# A helical minibinder against a flavin reductase

The starting design is a 93-residue minibinder that lays two helices across strands and loops of a flavin reductase from Actinomycetota. Every structure and every effect on binding described here is computed, not measured.

Target sequence: MAHAGGTGVVGPFPPGVGDDDAARDEYDRMRRRLLWKMPSGLYVVGSTDGATRRNGMTTNWVTQISFDPKWIGIGVERDAFTHGLVEASGVFSVCLIARDDRAIVRKFTKPVEVDLQAATLNGFPYVERVTGAPILAQSVGYLDCEVRERVAAGNHTFFVGEVVDCAFLADEDTDVLRMEDTRMNYGG

Starting binder: NDKEKMKKELKKMIKILFAMMKILVAIFMALHIMMEELKKEIKENSDDDDDDDKKEKQEMIEILSELNKIAQNMFLFVLEMQQKVQKMLRKLQ

Predicted starting complex, target first:
Amino acid sequence: MAHAGGTGVVGPFPPGVGDDDAARDEYDRMRRRLLWKMPSGLYVVGSTDGATRRNGMTTNWVTQISFDPKWIGIGVERDAFTHGLVEASGVFSVCLIARDDRAIVRKFTKPVEVDLQAATLNGFPYVERVTGAPILAQSVGYLDCEVRERVAAGNHTFFVGEVVDCAFLADEDTDVLRMEDTRMNYGG
Amino acid sequence: NDKEKMKKELKKMIKILFAMMKILVAIFMALHIMMEELKKEIKENSDDDDDDDKKEKQEMIEILSELNKIAQNMFLFVLEMQQKVQKMLRKLQ
């Protein structure tokens, strides 16, 4: 992908790195490793177009950003299928996954097969609450969100959603999945 | 000590309600698998053009779909009960 200006290497670069391509590549790789060290959770973001399309997207780019009102931010790549769904509907869900159920997150890193009759995503059952965004029924809990703000964030959109409904679907003591529990990386 | 006894019973109810939700998820998955297997059999056995056999499998899929709707409604109802019991517990704390 040369769309980053024909460079596989992303700036900016501090003065000490200079203009040498090899030095910039080494800096970029180090910067990616550092960014991956930022602790994060791992979630499945549910989305819908308000009609027949649904998705579940595994991501660690989810964070609370306000407690009055209760707002959650999610970063979604502009080319992702989920991006189009959230733009169309103005809603999304955040599903917290049990630590022992970590294998499920790999099922939502690629296109989802939706069965509306059975209410499944890739064979995993979902329910719908206030917004209509799909919520994986086996989640520890969910945050059902309506988009309040959108911020262009480079090659992503930062969607800010207000939590309009939430509940635990399992015992509150259930350990939830963290990015470090997997060998997955995103971003960098 | 009536308050502590009530708290204990409410915690038991919460645990039971979460267990019911887990069972319903397992039922969802089983119903989906059964429906998928029947759909696959209809598609793969199109050479065996017994219309009565195909119709029977399609009717079973419809029954499974209705059972899935019932199970989904039960899941949402159990969740509502879970939230009510949690509210009662919080009032005692």

Target residues mentioned here are numbered 115 or higher, and lower numbers belong to the binder. On the first helix, Phe18 and Met21 lie against the target's loop around Leu169, Val25 meets Ala137 and Gln138, and Phe28 and Met29 cover Pro125. Farther along, Lys39 forms a salt bridge with Asp115. The second helix hydrogen-bonds to the target backbone through Asn68 and Gln72, and adds nonpolar contacts through Phe75, Leu76 and Leu79.

Each variant is built on the template, the best design so far, and compared with it.

## The surface around Val127 and Leu169

What happens with Phe18 to Ile on the first helix and Phe75 to Glu on the second?

Prediction: Computed binding goes down sharply, and no reliable pose emerges. In the template, Phe18 spans Phe168 through Asp171, while Phe75 covers Val127, Ala137 and Leu169. Burying a carboxylate on that nonpolar patch is probably costly, though the two replacements are not separated here.

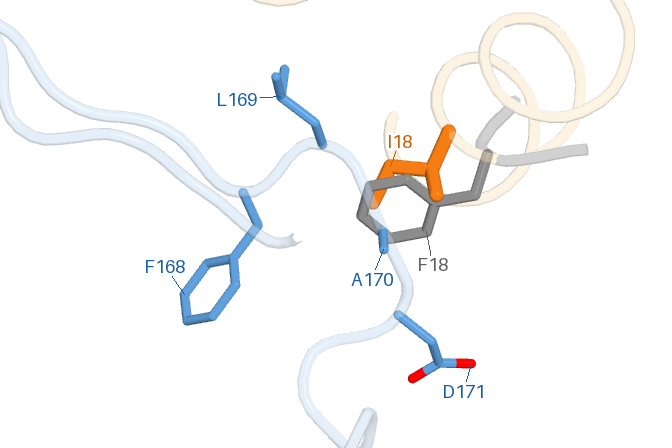
Phe18 to Ile beside target Phe168 through Asp171, with the old side chain gray, the new one orange and target residues blue. In every panel, a dashed line is a polar contact in that particular model; the text counts only contacts that most of the models share.

How does the second helix respond to Gln72 to Asn and Leu76 to Ala?

Prediction: Binding is predicted to be reduced. Asn72, one methylene shorter, loses the hydrogen bond to the Tyr126 backbone. Ala76 gives up leucine's contact with Val127 and only grazes Arg129. Both side chains may simply lack reach.

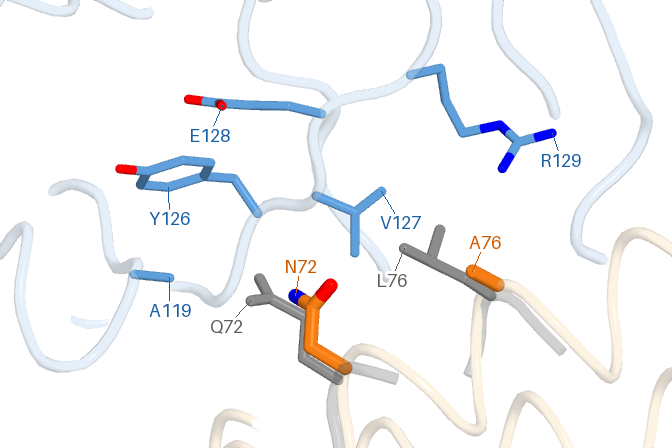
Gln72 to Asn and Leu76 to Ala near target Tyr126, Val127 and Arg129.

What about Met29 to Ile, Leu76 to Lys and Leu79 to Arg together?

Prediction: The combination is predicted to be strongly deleterious, leaving no dependable placement of the binder. Met29 originally rests on Pro125, Leu76 on Val127, and Leu79 on Arg129, Ala167 and Leu169. Two new positive charges near Arg129 could be repelled, although Ile29 may also contribute.

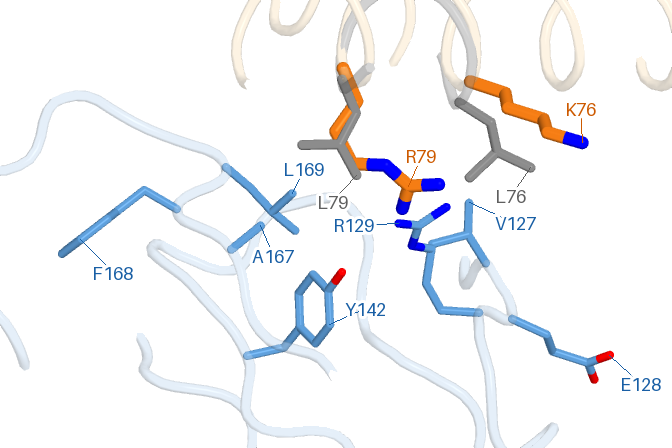
Leu79 to Arg and Leu76 to Lys, overlaid on the template's pose, near target Val127, Arg129 and Leu169.

Suppose we combine Val25 to Pro in the first helix with Gln72 to Asn and Gln86 to Gly in the second?

Prediction: Predicted affinity decreases. Pro25 still meets Ala137 and Gln138, and this time Asn72 keeps the Tyr126 bond, so reach cannot be the whole story. Gly86 drops a faint contact with Glu172, and Met29 leaves Pro125. Proline and glycine both tend to destabilize helices, which may matter here.

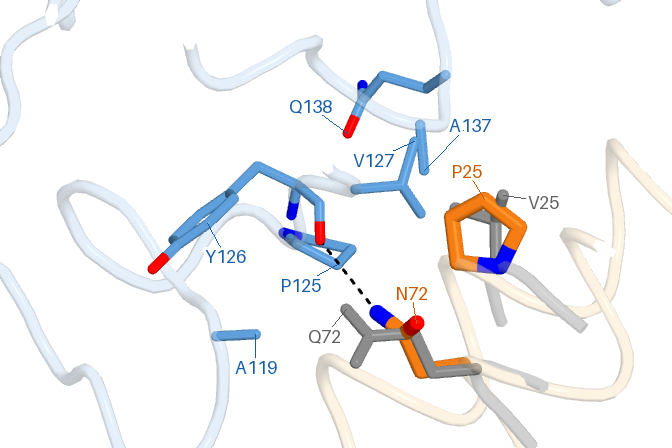
Val25 to Pro and Gln72 to Asn near target Tyr126, Ala137 and Gln138.

How does the first helix take Phe18 to Gly, Met21 to Tyr and Met35 to Thr?

Prediction: These replacements are predicted to impair binding. Tyr21 keeps the Leu169 contact and adds a hydrogen bond to the Ala137 backbone, but Gly18 loses the loop and Thr35 loses Ala118. The binder shifts, breaking the Lys39 salt bridge while Gln83 bonds to Arg129. The new bonds apparently do not repay the losses.

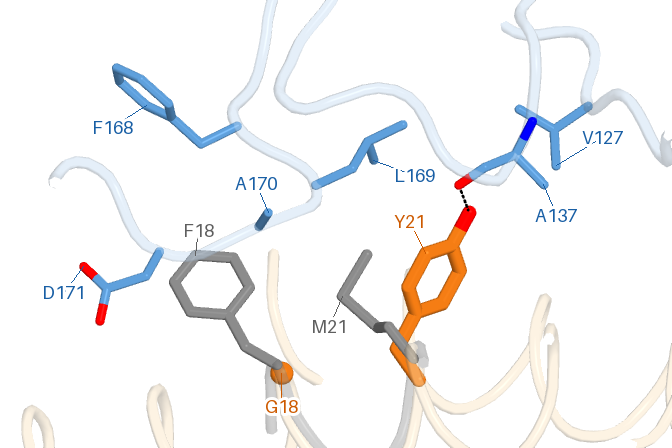
Phe18 to Gly and Met21 to Tyr near target Ala137 and Phe168 through Asp171.

## From Ala118 to Arg129

What follows from Asn68 to Val and Leu76 to Asn, both on the second helix?

Prediction: Predicted affinity increases, and this variant becomes the template. Val68 gives up a backbone hydrogen bond but still sits against Ala118, a suitable partner for a small nonpolar group. Asn76 trades contact with Val127 for a hydrogen bond to Arg129. Phe28 now reaches Val127, and Met35 reaches Gln117. Either replacement could account for the gain.

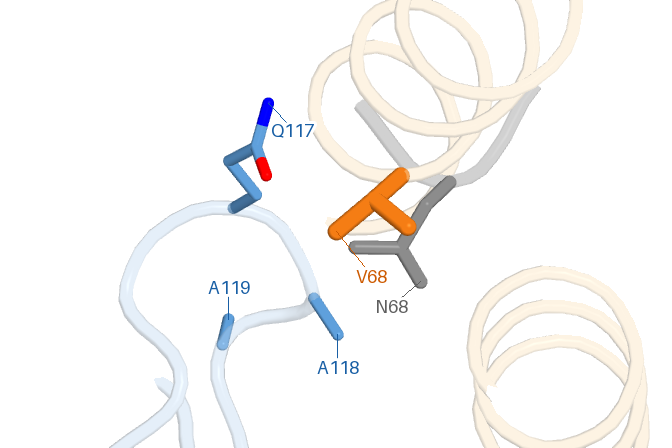
Asn68 to Val beside target Gln117, Ala118 and Ala119.

Where do Met29 to Ile and Leu79 to Phe, one on each helix, take this template?

Prediction: Computed binding drops steeply, with no trustworthy pose. Leu79 fits among Arg129, Tyr142, Ala167 and Leu169, where a rigid ring may be too bulky. The branched Ile29 might also suit Pro125 or the helix less well than methionine.

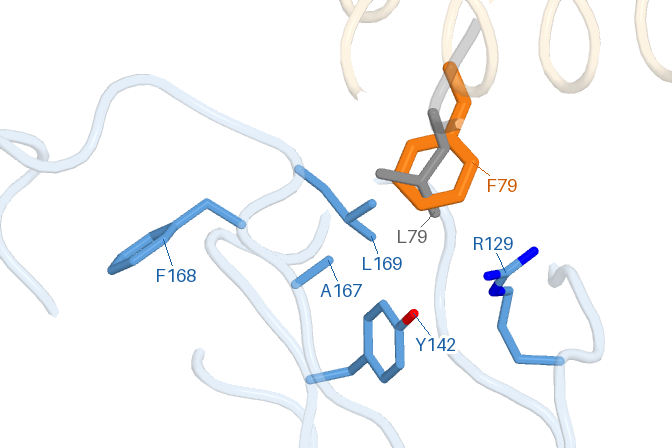
Leu79 to Phe among target Arg129, Tyr142, Ala167 and Leu169.

And if Leu79 to Phe comes with Gln72 to Glu instead?

Prediction: Again, predicted binding is greatly reduced. Glu72 loses the Tyr126 bond, plausibly because a carboxylate cannot donate a hydrogen bond as an amide can. Phe79 keeps most of leucine's partners but not Tyr142. Although Met29 gains Phe124, Phe28 leaves Val127 and Ala137, and Phe75 leaves Leu169, as if the ring were propping the interface open.

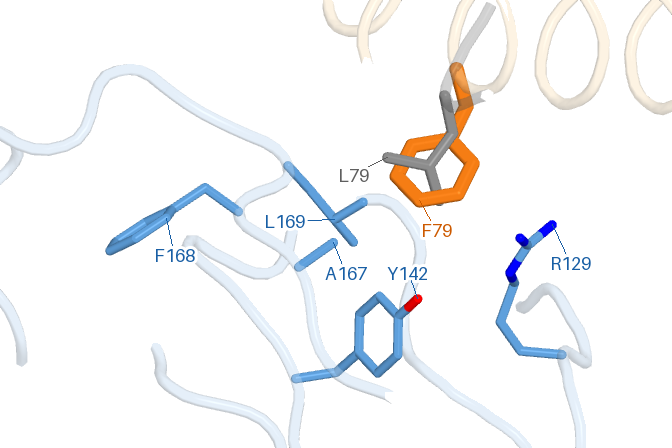
Leu79 to Phe with target Arg129, Tyr142 and Ala167 through Leu169.

## The Thr120 region and the Ala170 loop

What do Phe18 to His and His32 to Pro on the first helix, plus Gln83 to Tyr on the second, produce?

Prediction: Predicted affinity decreases substantially. The more polar His18 only brushes the loop, and Tyr83 loses glutamine's light contacts around Arg129 and Asp165. Position 32 moves from Thr120 and Gly123 to Ala118 and Thr120, but proline may distort the helix.

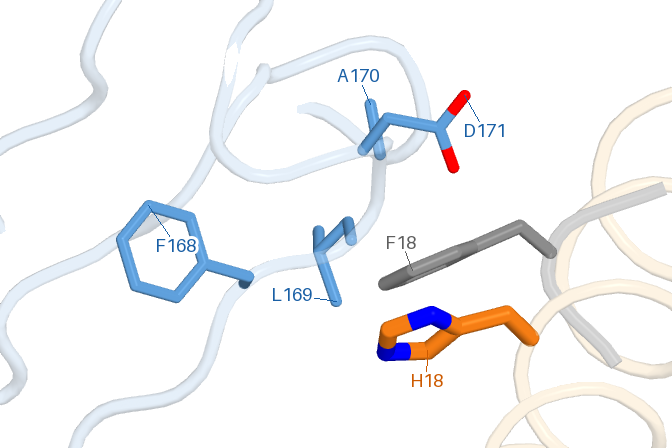
Phe18 to His beside target Phe168 through Asp171.

How do Met29 to Val, His32 to Glu and Gln72 to His fare together?

Prediction: They are predicted to impair binding severely. Val29 keeps Pro125, while Glu32 retains only Thr120 and brings negative charge toward the Asp115 region. His72 exchanges the Tyr126 bond for one to the Glu128 backbone and touches Val127, and Phe28 loses Ala137. These modest changes do not fully explain so large a drop.

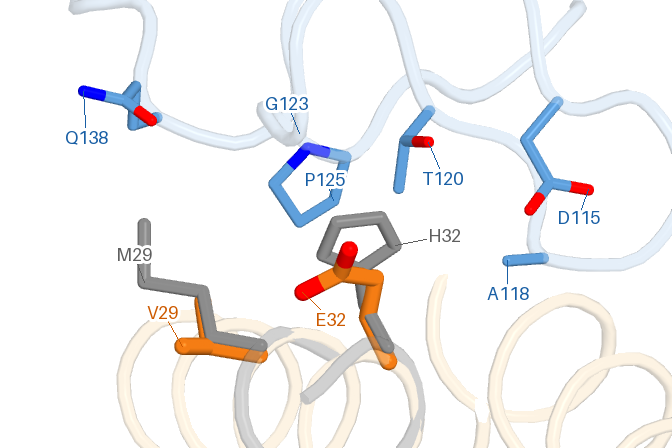
His32 to Glu and Met29 to Val near target Asp115, Thr120, Gly123 and Pro125.

What is the effect of Met6 to Arg and Phe18 to Val, both on the first helix?

Prediction: The pair is predicted to be roughly neutral, so the template stays. Position 6 has no lasting target contact either way. Val18 touches only Ala170, while Asn76 and Gln82 gain backbone bonds to Glu128 and Phe168. The ring's broad contact appears dispensable, or else is compensated.

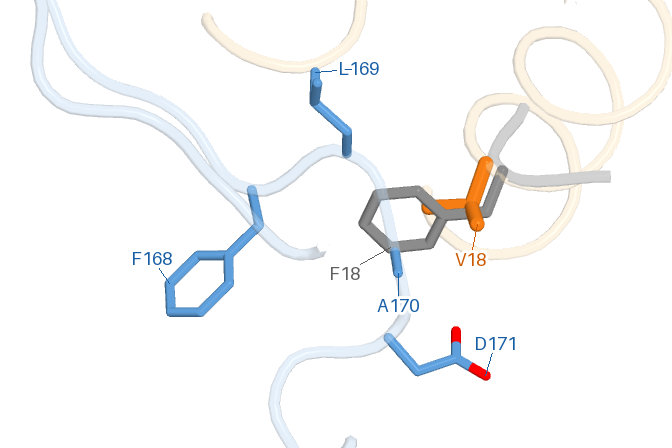
Phe18 to Val beside target Phe168 through Asp171.

What about Phe18 to Leu, with Asn76 to Val on the other helix?

Prediction: Predicted binding is essentially unchanged, and neither replacement is kept. Leu18 holds Ala170 and Asp171. Val76 lies against Arg129 without hydrogen-bonding, Glu80 forms a salt bridge to that arginine, and Phe28 loses Ala137. Asparagine's bond to Arg129 therefore seems replaceable.

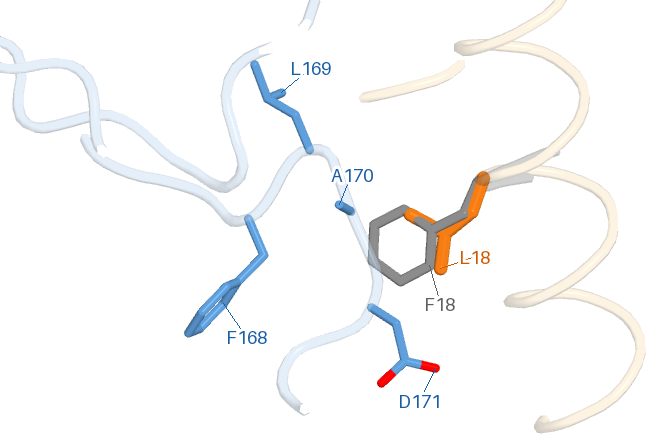
Phe18 to Leu beside target Phe168 through Asp171.

## Pro125, Arg129 and their surroundings

What comes of Phe28 to Leu on the first helix and Leu79 to Thr on the second?

Prediction: Computed binding goes up, and both replacements enter the template. Leu28 keeps Pro125 but releases Val127 and Ala137, and Thr79 only skims leucine's former partners. Asn76 now bonds to the Glu128 backbone and engages Arg129 through its own backbone, while Glu80 pairs with Arg129. Smaller side chains may let these polar groups settle into place.

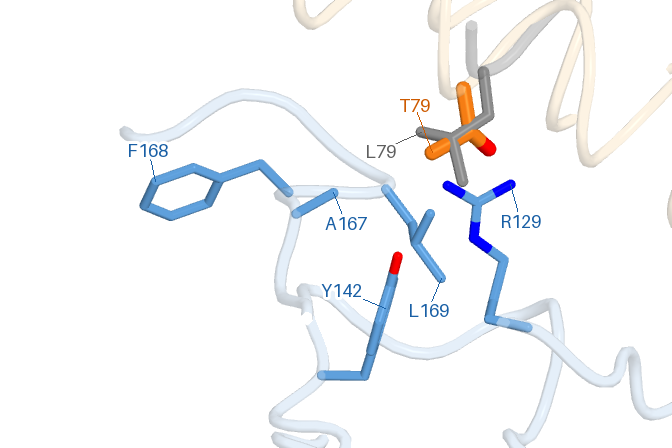
Leu79 to Thr among target Arg129, Tyr142, Ala167 and Leu169.

How does this template respond to Met29 to Gln and His32 to Ala on the first helix, with Glu80 to Asp on the second?

Prediction: The set is predicted to be beneficial and is carried forward. Gln29, unbranched near the backbone like methionine, stays on Pro125. Ala32 makes only slight contact where histidine covered Ala118, Thr120 and Gly123. Asp80 preserves the salt bridge, Thr79 settles against Arg129, and Gln83 bonds to Arg129 and Asp165. The shorter acid may draw the helix closer, though no replacement is tested alone.

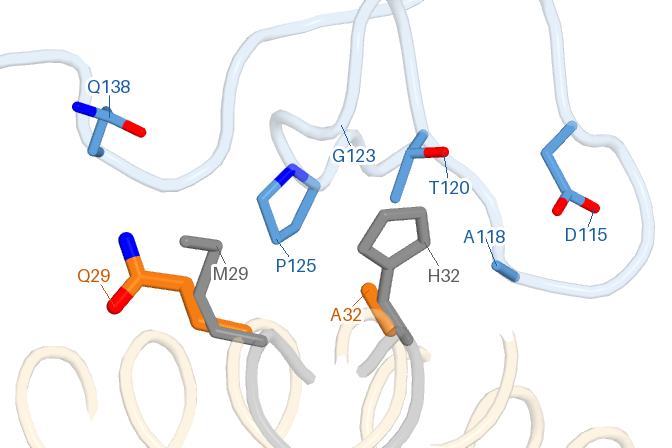
His32 to Ala and Met29 to Gln near target Ala118, Thr120, Gly123 and Pro125.

What happens with Asp2 to Gly and Lys87 to Val, near the chain ends, alongside Phe18 to Val?

Prediction: Computed binding stays about level, and the template is retained. Positions 2 and 87 have no stable target contact before or after. Val18 again keeps only Ala170, at little apparent cost.

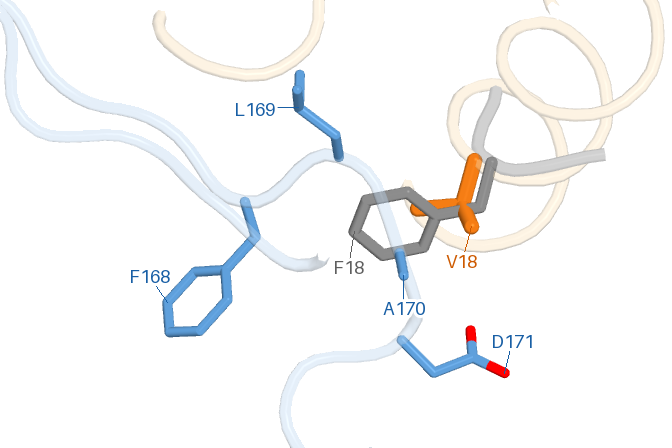
Phe18 to Val next to target Phe168, Leu169, Ala170 and Asp171.

## What the target asks of a binder

The best design overall carries Phe28 to Leu, Met29 to Gln, His32 to Ala, Asn68 to Val, Leu76 to Asn, Leu79 to Thr and Glu80 to Asp. Its predicted binding is far better than the starting design's, and its interface is modelled with confidence.

Final binder: NDKEKMKKELKKMIKILFAMMKILVAILQALAIMMEELKKEIKENSDDDDDDDKKEKQEMIEILSELVKIAQNMFNFVTDMQQKVQKMLRKLQ

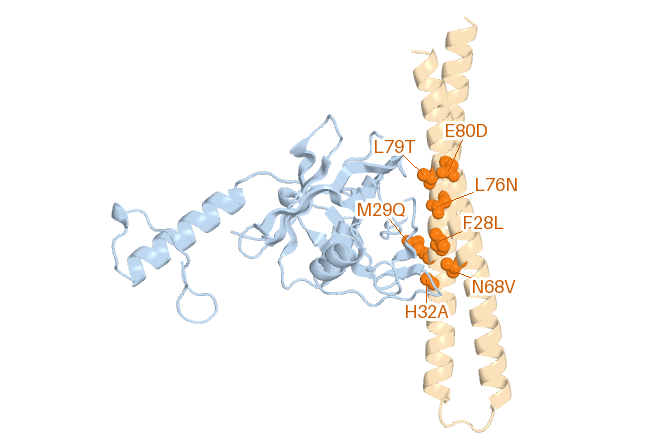
The final complex, with the target pale blue, the binder pale orange and side chains that differ from the start as orange spheres.

The predictions favor a nonpolar center, with Met21, Val25 and Phe75 covering the target's Val127, Ala137 and Leu169, Leu28 on Pro125, and Val68 on Ala118. Position 18 accepts Phe, Leu or Val. Gln29 and a small Ala32 suit the neighboring surface.

Around that center, they favor well-placed polar groups. Gln72 bonds to the Tyr126 backbone, and every variant replacing it has lower predicted affinity. Arg129 is met by Asn76, a small Thr79, an acid at 80 and Gln83. At the other end, Lys39 pairs with Asp115, while Glu62 and Ser65 bond to Gln117.

The predictions argue against charge at 75, positive or bulky side chains at 79, branched Ile or Val at 29, and proline within the contacting helices. Because replacements always come in groups, each preference remains an inference.